# Substitutions in a minibinder against a tautomerase-like protein

The binder covers an exposed β-strand edge on its target, the face of a neighbouring helix, and a patch toward the C-terminus. The target is a 4-oxalocrotonate tautomerase-like domain-containing protein from Hyphomicrobiales, and the design is an 83-residue minibinder.

Target sequence: MPFVRITIVRETLADDPAAKKAAISSQVIAANAEATGLSEREISVVFDEVDARNWYVGRTDVGTLRSRSQKEST

Starting binder: DDDDNEPGGKVTETEIEIPDEGKPKIKATVESGKAVEVEFDPKKESIESVFRRVIRKVRKAGLGKRVLRLMLKLVALIFSLLN

In silico complex, binder last:
Amino acid sequence: MPFVRITIVRETLADDPAAKKAAISSQVIAANAEATGLSEREISVVFDEVDARNWYVGRTDVGTLRSRSQKEST
Amino acid sequence: DDDDNEPGGKVTETEIEIPDEGKPKIKATVESGKAVEVEFDPKKESIESVFRRVIRKVRKAGLGKRVLRLMLKLVALIFSLLN
């Protein structure tokens, strides 16, 4: 049975997390079913949401990187 | 006569990482335990560049058309989400 794990920075979902997760999972399920030939009911999708402060790129957390990116033009 | 009898078996696991800052990653694993993985930057690379790299990686791993199609569909999804 196909299993999909999606690890995503929580702040990426911020303006409507439920709707965004539903849309992402629907598209992932459709892609997997089309590729595997199994029914969508056989595909499990799990989200692992990670706070931006808990995800590091090198020595810098994504929360800090987001702040730099958003305020760089000010 | 069915060359779509997938080398390594059916896809059993897919891992997708969406880090917001950094590079998304997609990994697909098949029944045999073989896997293919791509990491890309949709802000800096064209979708065609990523597609060519996925094709090469799938071929190098000895994996079939179902794995390739899945990987390409997921790349397109991430480009749509982040662009």

All structures and outcomes here are computed, with no assay behind them.

In the starting model, the binder's first strand pairs with target F3 through V9. The following loop reaches target W55, V62, L65 and R66, while the binder's second helix lies along target I24 through A35. Each variant is compared with the parent sequence, the best design at that point. Residues belong to the binder unless marked as the target's.

## The paired strand and the second helix

Mutant I16E+L77Y; predicted target binding is greatly diminished. In the parent, strand residue I16 rests against target I6 and V28, and helix residue L77 meets target Q27. The variant has no reliable placement on the target. Burying a carboxylate among nonpolar side chains is a plausible cost, though the tyrosine may also contribute.

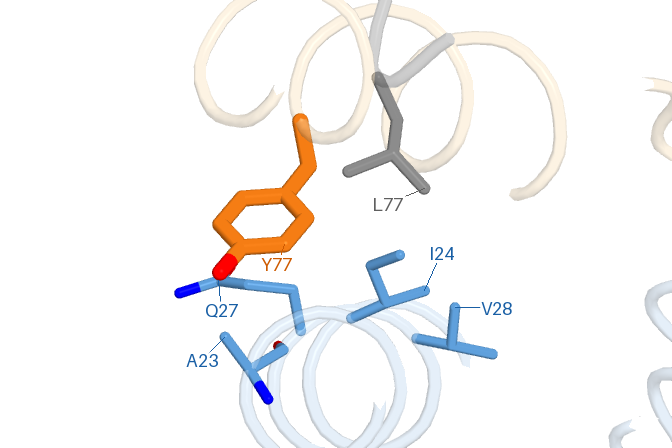
L77Y beside target I24, Q27 and V28, with the old side chain in gray, the new one in orange and target residues in blue. These views use one predicted model apiece and draw its polar contacts as dashes; a bond that most other predictions lack is treated as absent in the text.

The E17Q+L81F variant is predicted to bind the target about as well as the parent. Strand position 17 loses its charge but stays against target W55. On the helix, phenylalanine keeps leucine's contact with target I24 and also reaches target I8, T12 and K20. The wider footprint brings no net gain, so the parent stays.

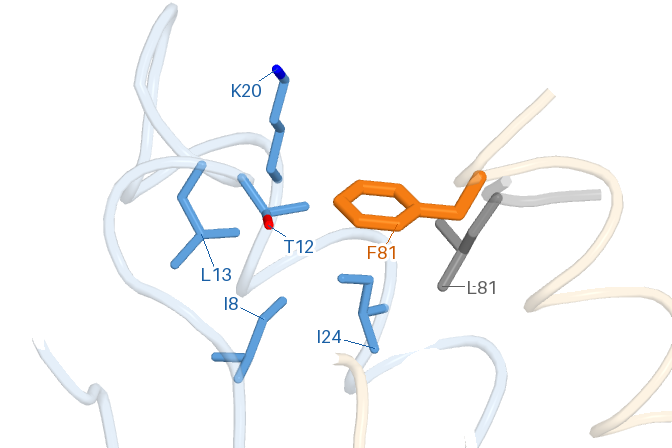
L81F among target I8, T12, K20 and I24.

Basically, T14Y+R66Y+L70W pushes predicted binding downward. Y14 keeps the strand pairing and the contact with target V4, and Y66 still meets target A35. L70 lies against target A31, N32 and A35, whereas tryptophan gives up the last of these and reaches target P2 and V4. E13 also settles against target F3. The three aromatics may be too bulky where strand and helix converge on the target.

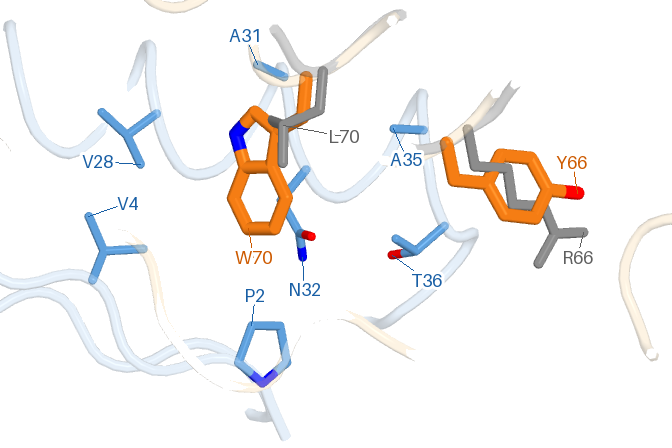
L70W and R66Y near target P2, V4, A31, N32 and A35.

## The strand's end and the loop beyond

When I18E+D20H+L70G is applied, modelled contact with the target should weaken sharply. The parent sets I18 against target I8, D20 in a salt bridge with target R66, and L70 on the target helix. No dependable complex emerges for the variant. Charge at a nonpolar contact and a helix-destabilizing glycine are both reasonable suspects.

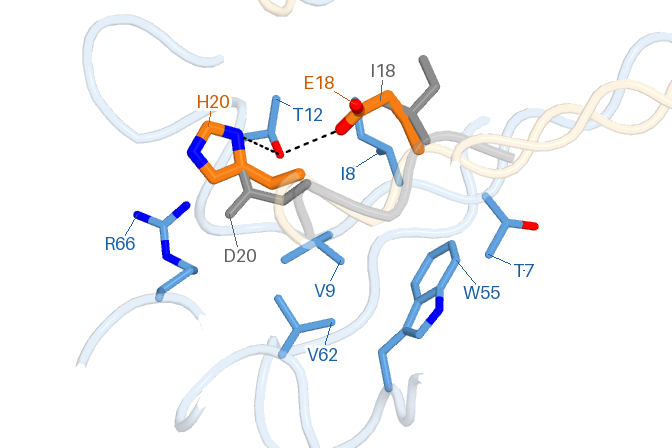
I18E and D20H with target I8, V9 and R66.

Checked in silico, D2N+E6D+D20G looks like a binder upgrade. Positions 2 and 6 make no lasting target contact before or after. Glycine at 20 gives up the salt bridge and only grazes target V9, T12 and R66, so the contacts do not explain the gain. A freer loop backbone or reduced negative charge might help. All three substitutions enter the parent sequence.

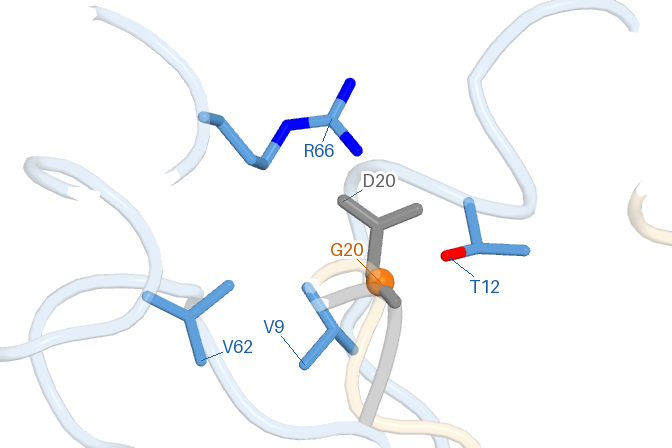
D20G near target V9, T12 and R66.

## The nonpolar seam between strand and helix

Mutant I16L+L74R; computed target binding is strongly diminished. L16 retains isoleucine's backbone hydrogen bonds to target R5 and T7 and its contact with target I6. R74 stays against target V28 and adds a hydrogen bond to target N32. Elsewhere, T14 loses target V4, while E13 gains target F3 and L81 gains target T12. The new bond may not repay partial burial of arginine's charge, and leucine is also a poorer strand former than isoleucine.

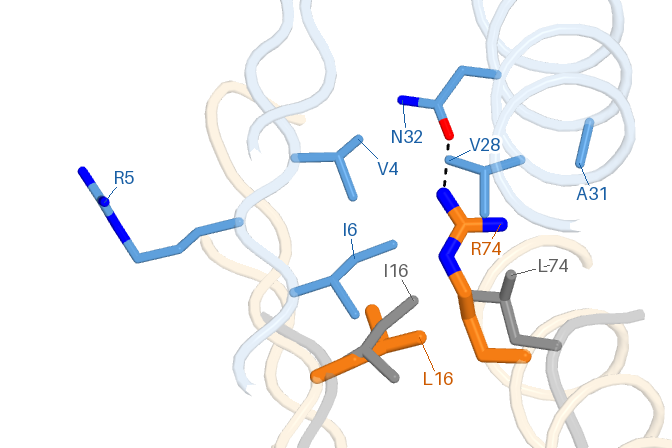
I16L and L74R with target I6, V28 and N32.

## The strand and its flanking loops

The D1N+K10I variant is predicted to bind the target better. Position 1 has no stable target contact in either form. K10 has none either, but isoleucine there brushes target T36 and L38. A small nonpolar contact at the rim could help, although its effect cannot be separated from that of D1N. Both substitutions are carried forward.

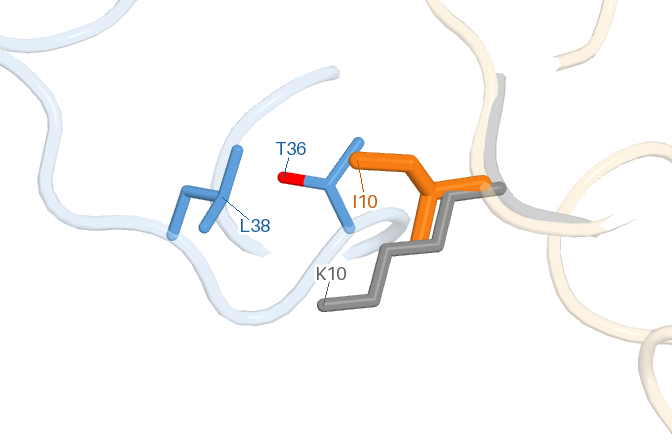
K10I beside target T36 and L38.

Basically, V11Q+E17R+P19L pushes expected binding steeply downward. V11 only skims target P2 and T36, while glutamine lies against target M1 and hydrogen-bonds to its backbone. Positions 17 and 19 both remain on target W55, but E21 loses target V62. Removing proline's rigidity may unsettle the loop, and the charge reversal at 17 could add to the cost.

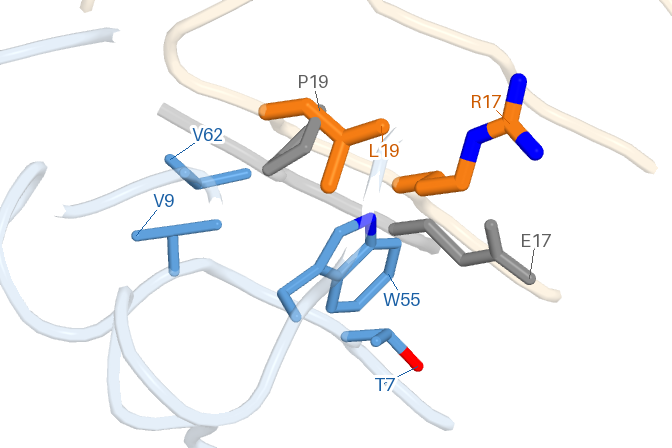
P19L and E17R around target W55, with target T7, V9 and V62.

With T14W+I16E+G20F applied, contact with the target is predicted to weaken severely. The parent's T14 and I16 pair with the target strand and cover target V4 and I6, while G20 scarcely meets the target. The variant's position is too uncertain for contacts to be read. Glutamate again replaces a nonpolar contact at 16, this time alongside two large rings that may be hard to accommodate.

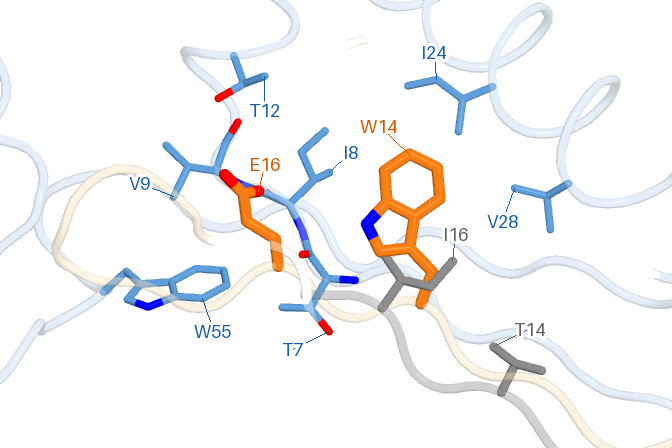
I16E and T14W, with the variant overlaid on the parent's pose and target T7, I8, I24 and V28 drawn.

## The target's helices and C-terminal patch

Checked in silico, E21D+R69N+L77Q looks like a major downgrade. E21 spans target V62, L65 and R66, but the shorter aspartate reaches only target L65. N69 loses arginine's faint touch on target E34. Q77 stays on target Q27 and adds a hydrogen bond to its backbone. Reduced reach in the loop and a more polar helix face may outweigh that bond.

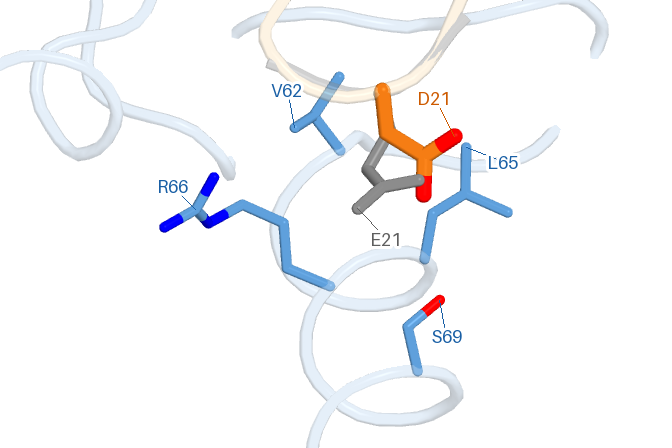
E21D facing target V62, L65, R66 and S69.

Mutant P19Y+G20R+E21F; modelled target binding is heavily diminished. Y19 adds target V9 and V57 to proline's contact with target W55. F21 keeps glutamate's partners and adds target S69, while R20, like glycine, makes only glancing contact. These broader contacts do not account for the loss. Replacing proline and glycine together may disfavor the loop's bound shape.

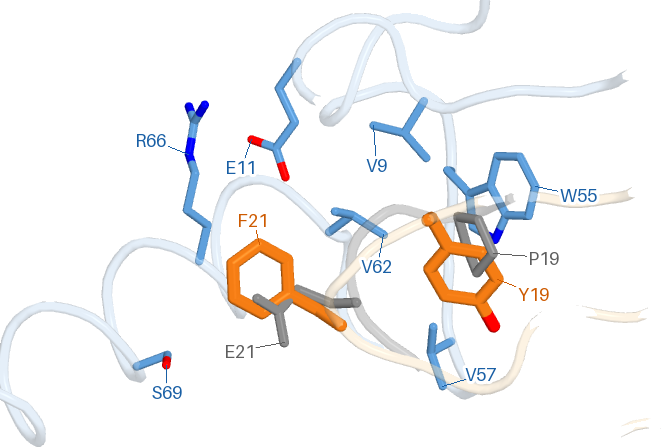
E21F and P19Y with target V9, W55, V57, V62 and S69.

## Along the target's strand edge

The E13Y+I16Q+I18V variant is expected to bind the target far worse. In the parent, E13 lightly touches target F3, and the two isoleucines cover target I6 and I8. The variant finds no convincing bound arrangement. Glutamine is uncharged, so polarity alone may be unwelcome at 16, but the smaller valine and the added tyrosine confound that reading.

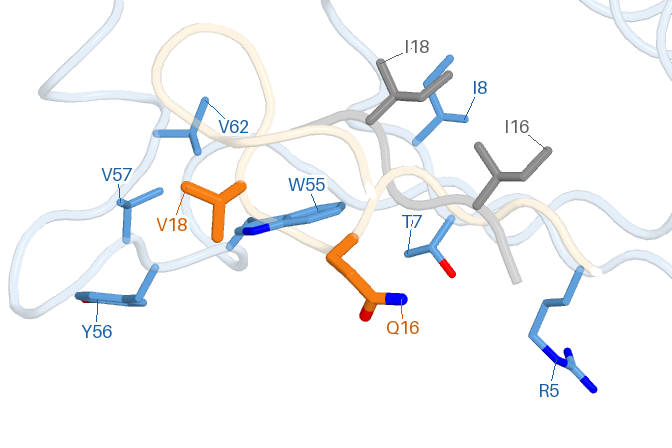
I18V and I16Q, with the variant superposed on the parent's pose and target R5, T7, I8 and W55 drawn.

Basically, T14Y+P19S pushes computed binding far downward. Y14 preserves threonine's backbone bonds and contact with target V4, and S19 still meets target W55. E13 gains target F3, while binder R66 loses target A35. The substituted positions keep their partners, so their contacts explain little. Both T14Y variants fare poorly, as does every replacement of P19, but neither change is tested alone.

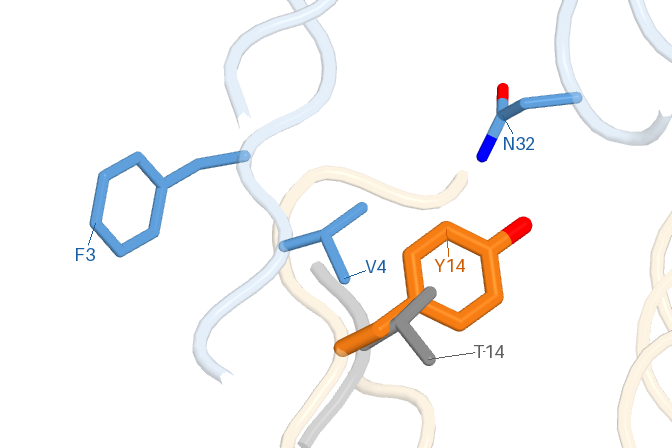
T14Y beside target F3, V4 and N32.

When V11Y+E17T is applied, predicted contact with the target should weaken. Tyrosine replaces valine's light touch with contact on target M1 and P2, including a hydrogen bond to the former's backbone. T17 stays on target W55. I10 and binder R66 engage target T36, and L77 gains target V28. However, L70 leaves target A31 and A35, and E21 leaves target V62. The binder appears to shift, trading established contacts for less useful ones.

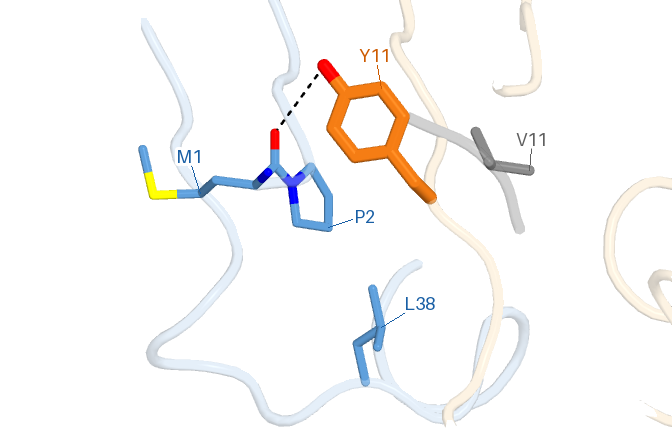
V11Y near target M1, P2 and L38, with the parent binder overlaid on the variant's pose.

Checked in silico, E13L+I18W+G20Q looks like a large downgrade. L13 sits more fully on target F3. W18 keeps the strand pairing and target I8 while adding target I24. Q20 reaches target V9, E11 and R66, hydrogen-bonding to the last. Meanwhile, binder R66 loses target A35 and L70 loses target A31. Added bulk along the strand may be displacing the binder's helix.

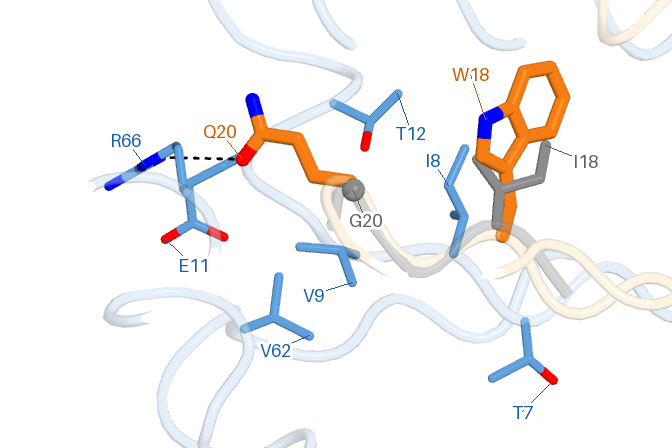
I18W and G20Q with target I8, V9, E11 and R66.

Mutant I16E+L77Q; expected target binding is greatly diminished. The parent's contacts here are with target I6 and Q27, and the variant yields no trustworthy complex. L77Q appears earlier in a variant that still docks, whereas no I16E variant docks reliably. This points to glutamate at 16 as the likelier cause, without isolating it.

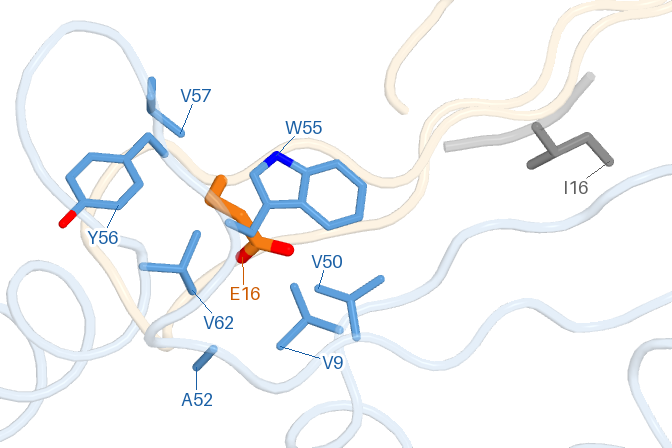
I16E, with the variant placed on the parent's pose and target V9, W55, Y56 and V57 drawn.

The V11W+T12Y variant is predicted to bind the target much worse. W11 rests on target T36, which valine only grazes, and Y12 retains threonine's backbone pairing with target F3. The contacts offer no clear cause, though adjacent large rings could crowd the entrance to the strand. The parent sequence is kept.

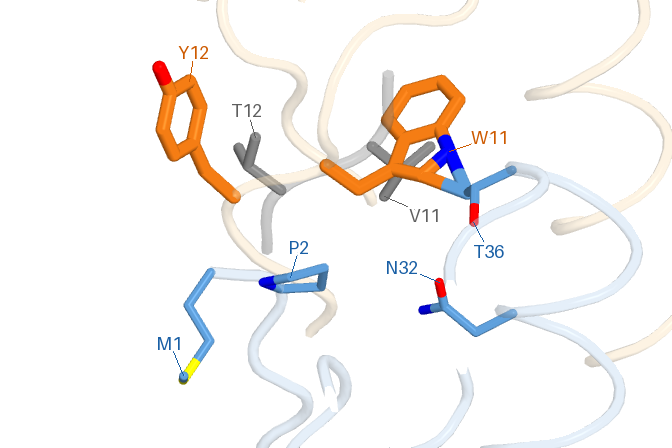
T12Y and V11W near target M1, P2, N32 and T36.

## The whole interface

The best design is the starting sequence with D1N+D2N+E6D+K10I+D20G. It is predicted to bind better than the start, and its interface is modelled with confidence.

Final binder: NNDDNDPGGIVTETEIEIPGEGKPKIKATVESGKAVEVEFDPKKESIESVFRRVIRKVRKAGLGKRVLRLMLKLVALIFSLLN

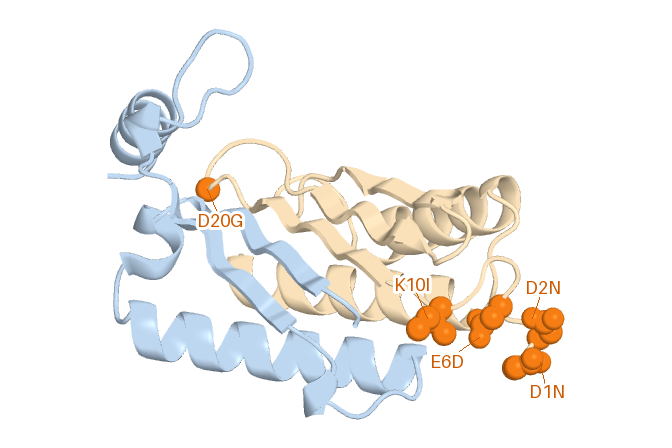
The final complex, with the target in pale blue, the binder in pale orange and side chains that differ from the start as orange spheres.

The predictions favor a binder that extends the target's β-sheet. T12, T14, I16 and I18 supply backbone hydrogen bonds to target F3, R5, T7 and V9, and their compact β-branched side chains suit a strand. Positions 16 and 18 appear to need moderately sized nonpolar groups against target I6 and I8.

On the helix, the favored design keeps leucines at 70, 74, 77 and 81 along target I24 through A35. K73 forms a salt bridge with target E34, and binder R66 hydrogen-bonds to the backbone of target T36. Around the loop, it keeps E17 and P19 on target W55, glycine at 20, and a glutamate at 21 long enough to span target V62, L65 and R66. Glutamine at 17 and phenylalanine at 81 are tolerated together.

The predictions disfavor variants that put polar or charged groups into the nonpolar seam, especially at 16, add large aromatics at 11 through 14, 18 or 70, or replace P19. Because substitutions always come in groups, these preferences are inferences. The predicted gains come from loop changes that leave the strand and helix residues intact, while extra contacts alone are a poor guide to improvement.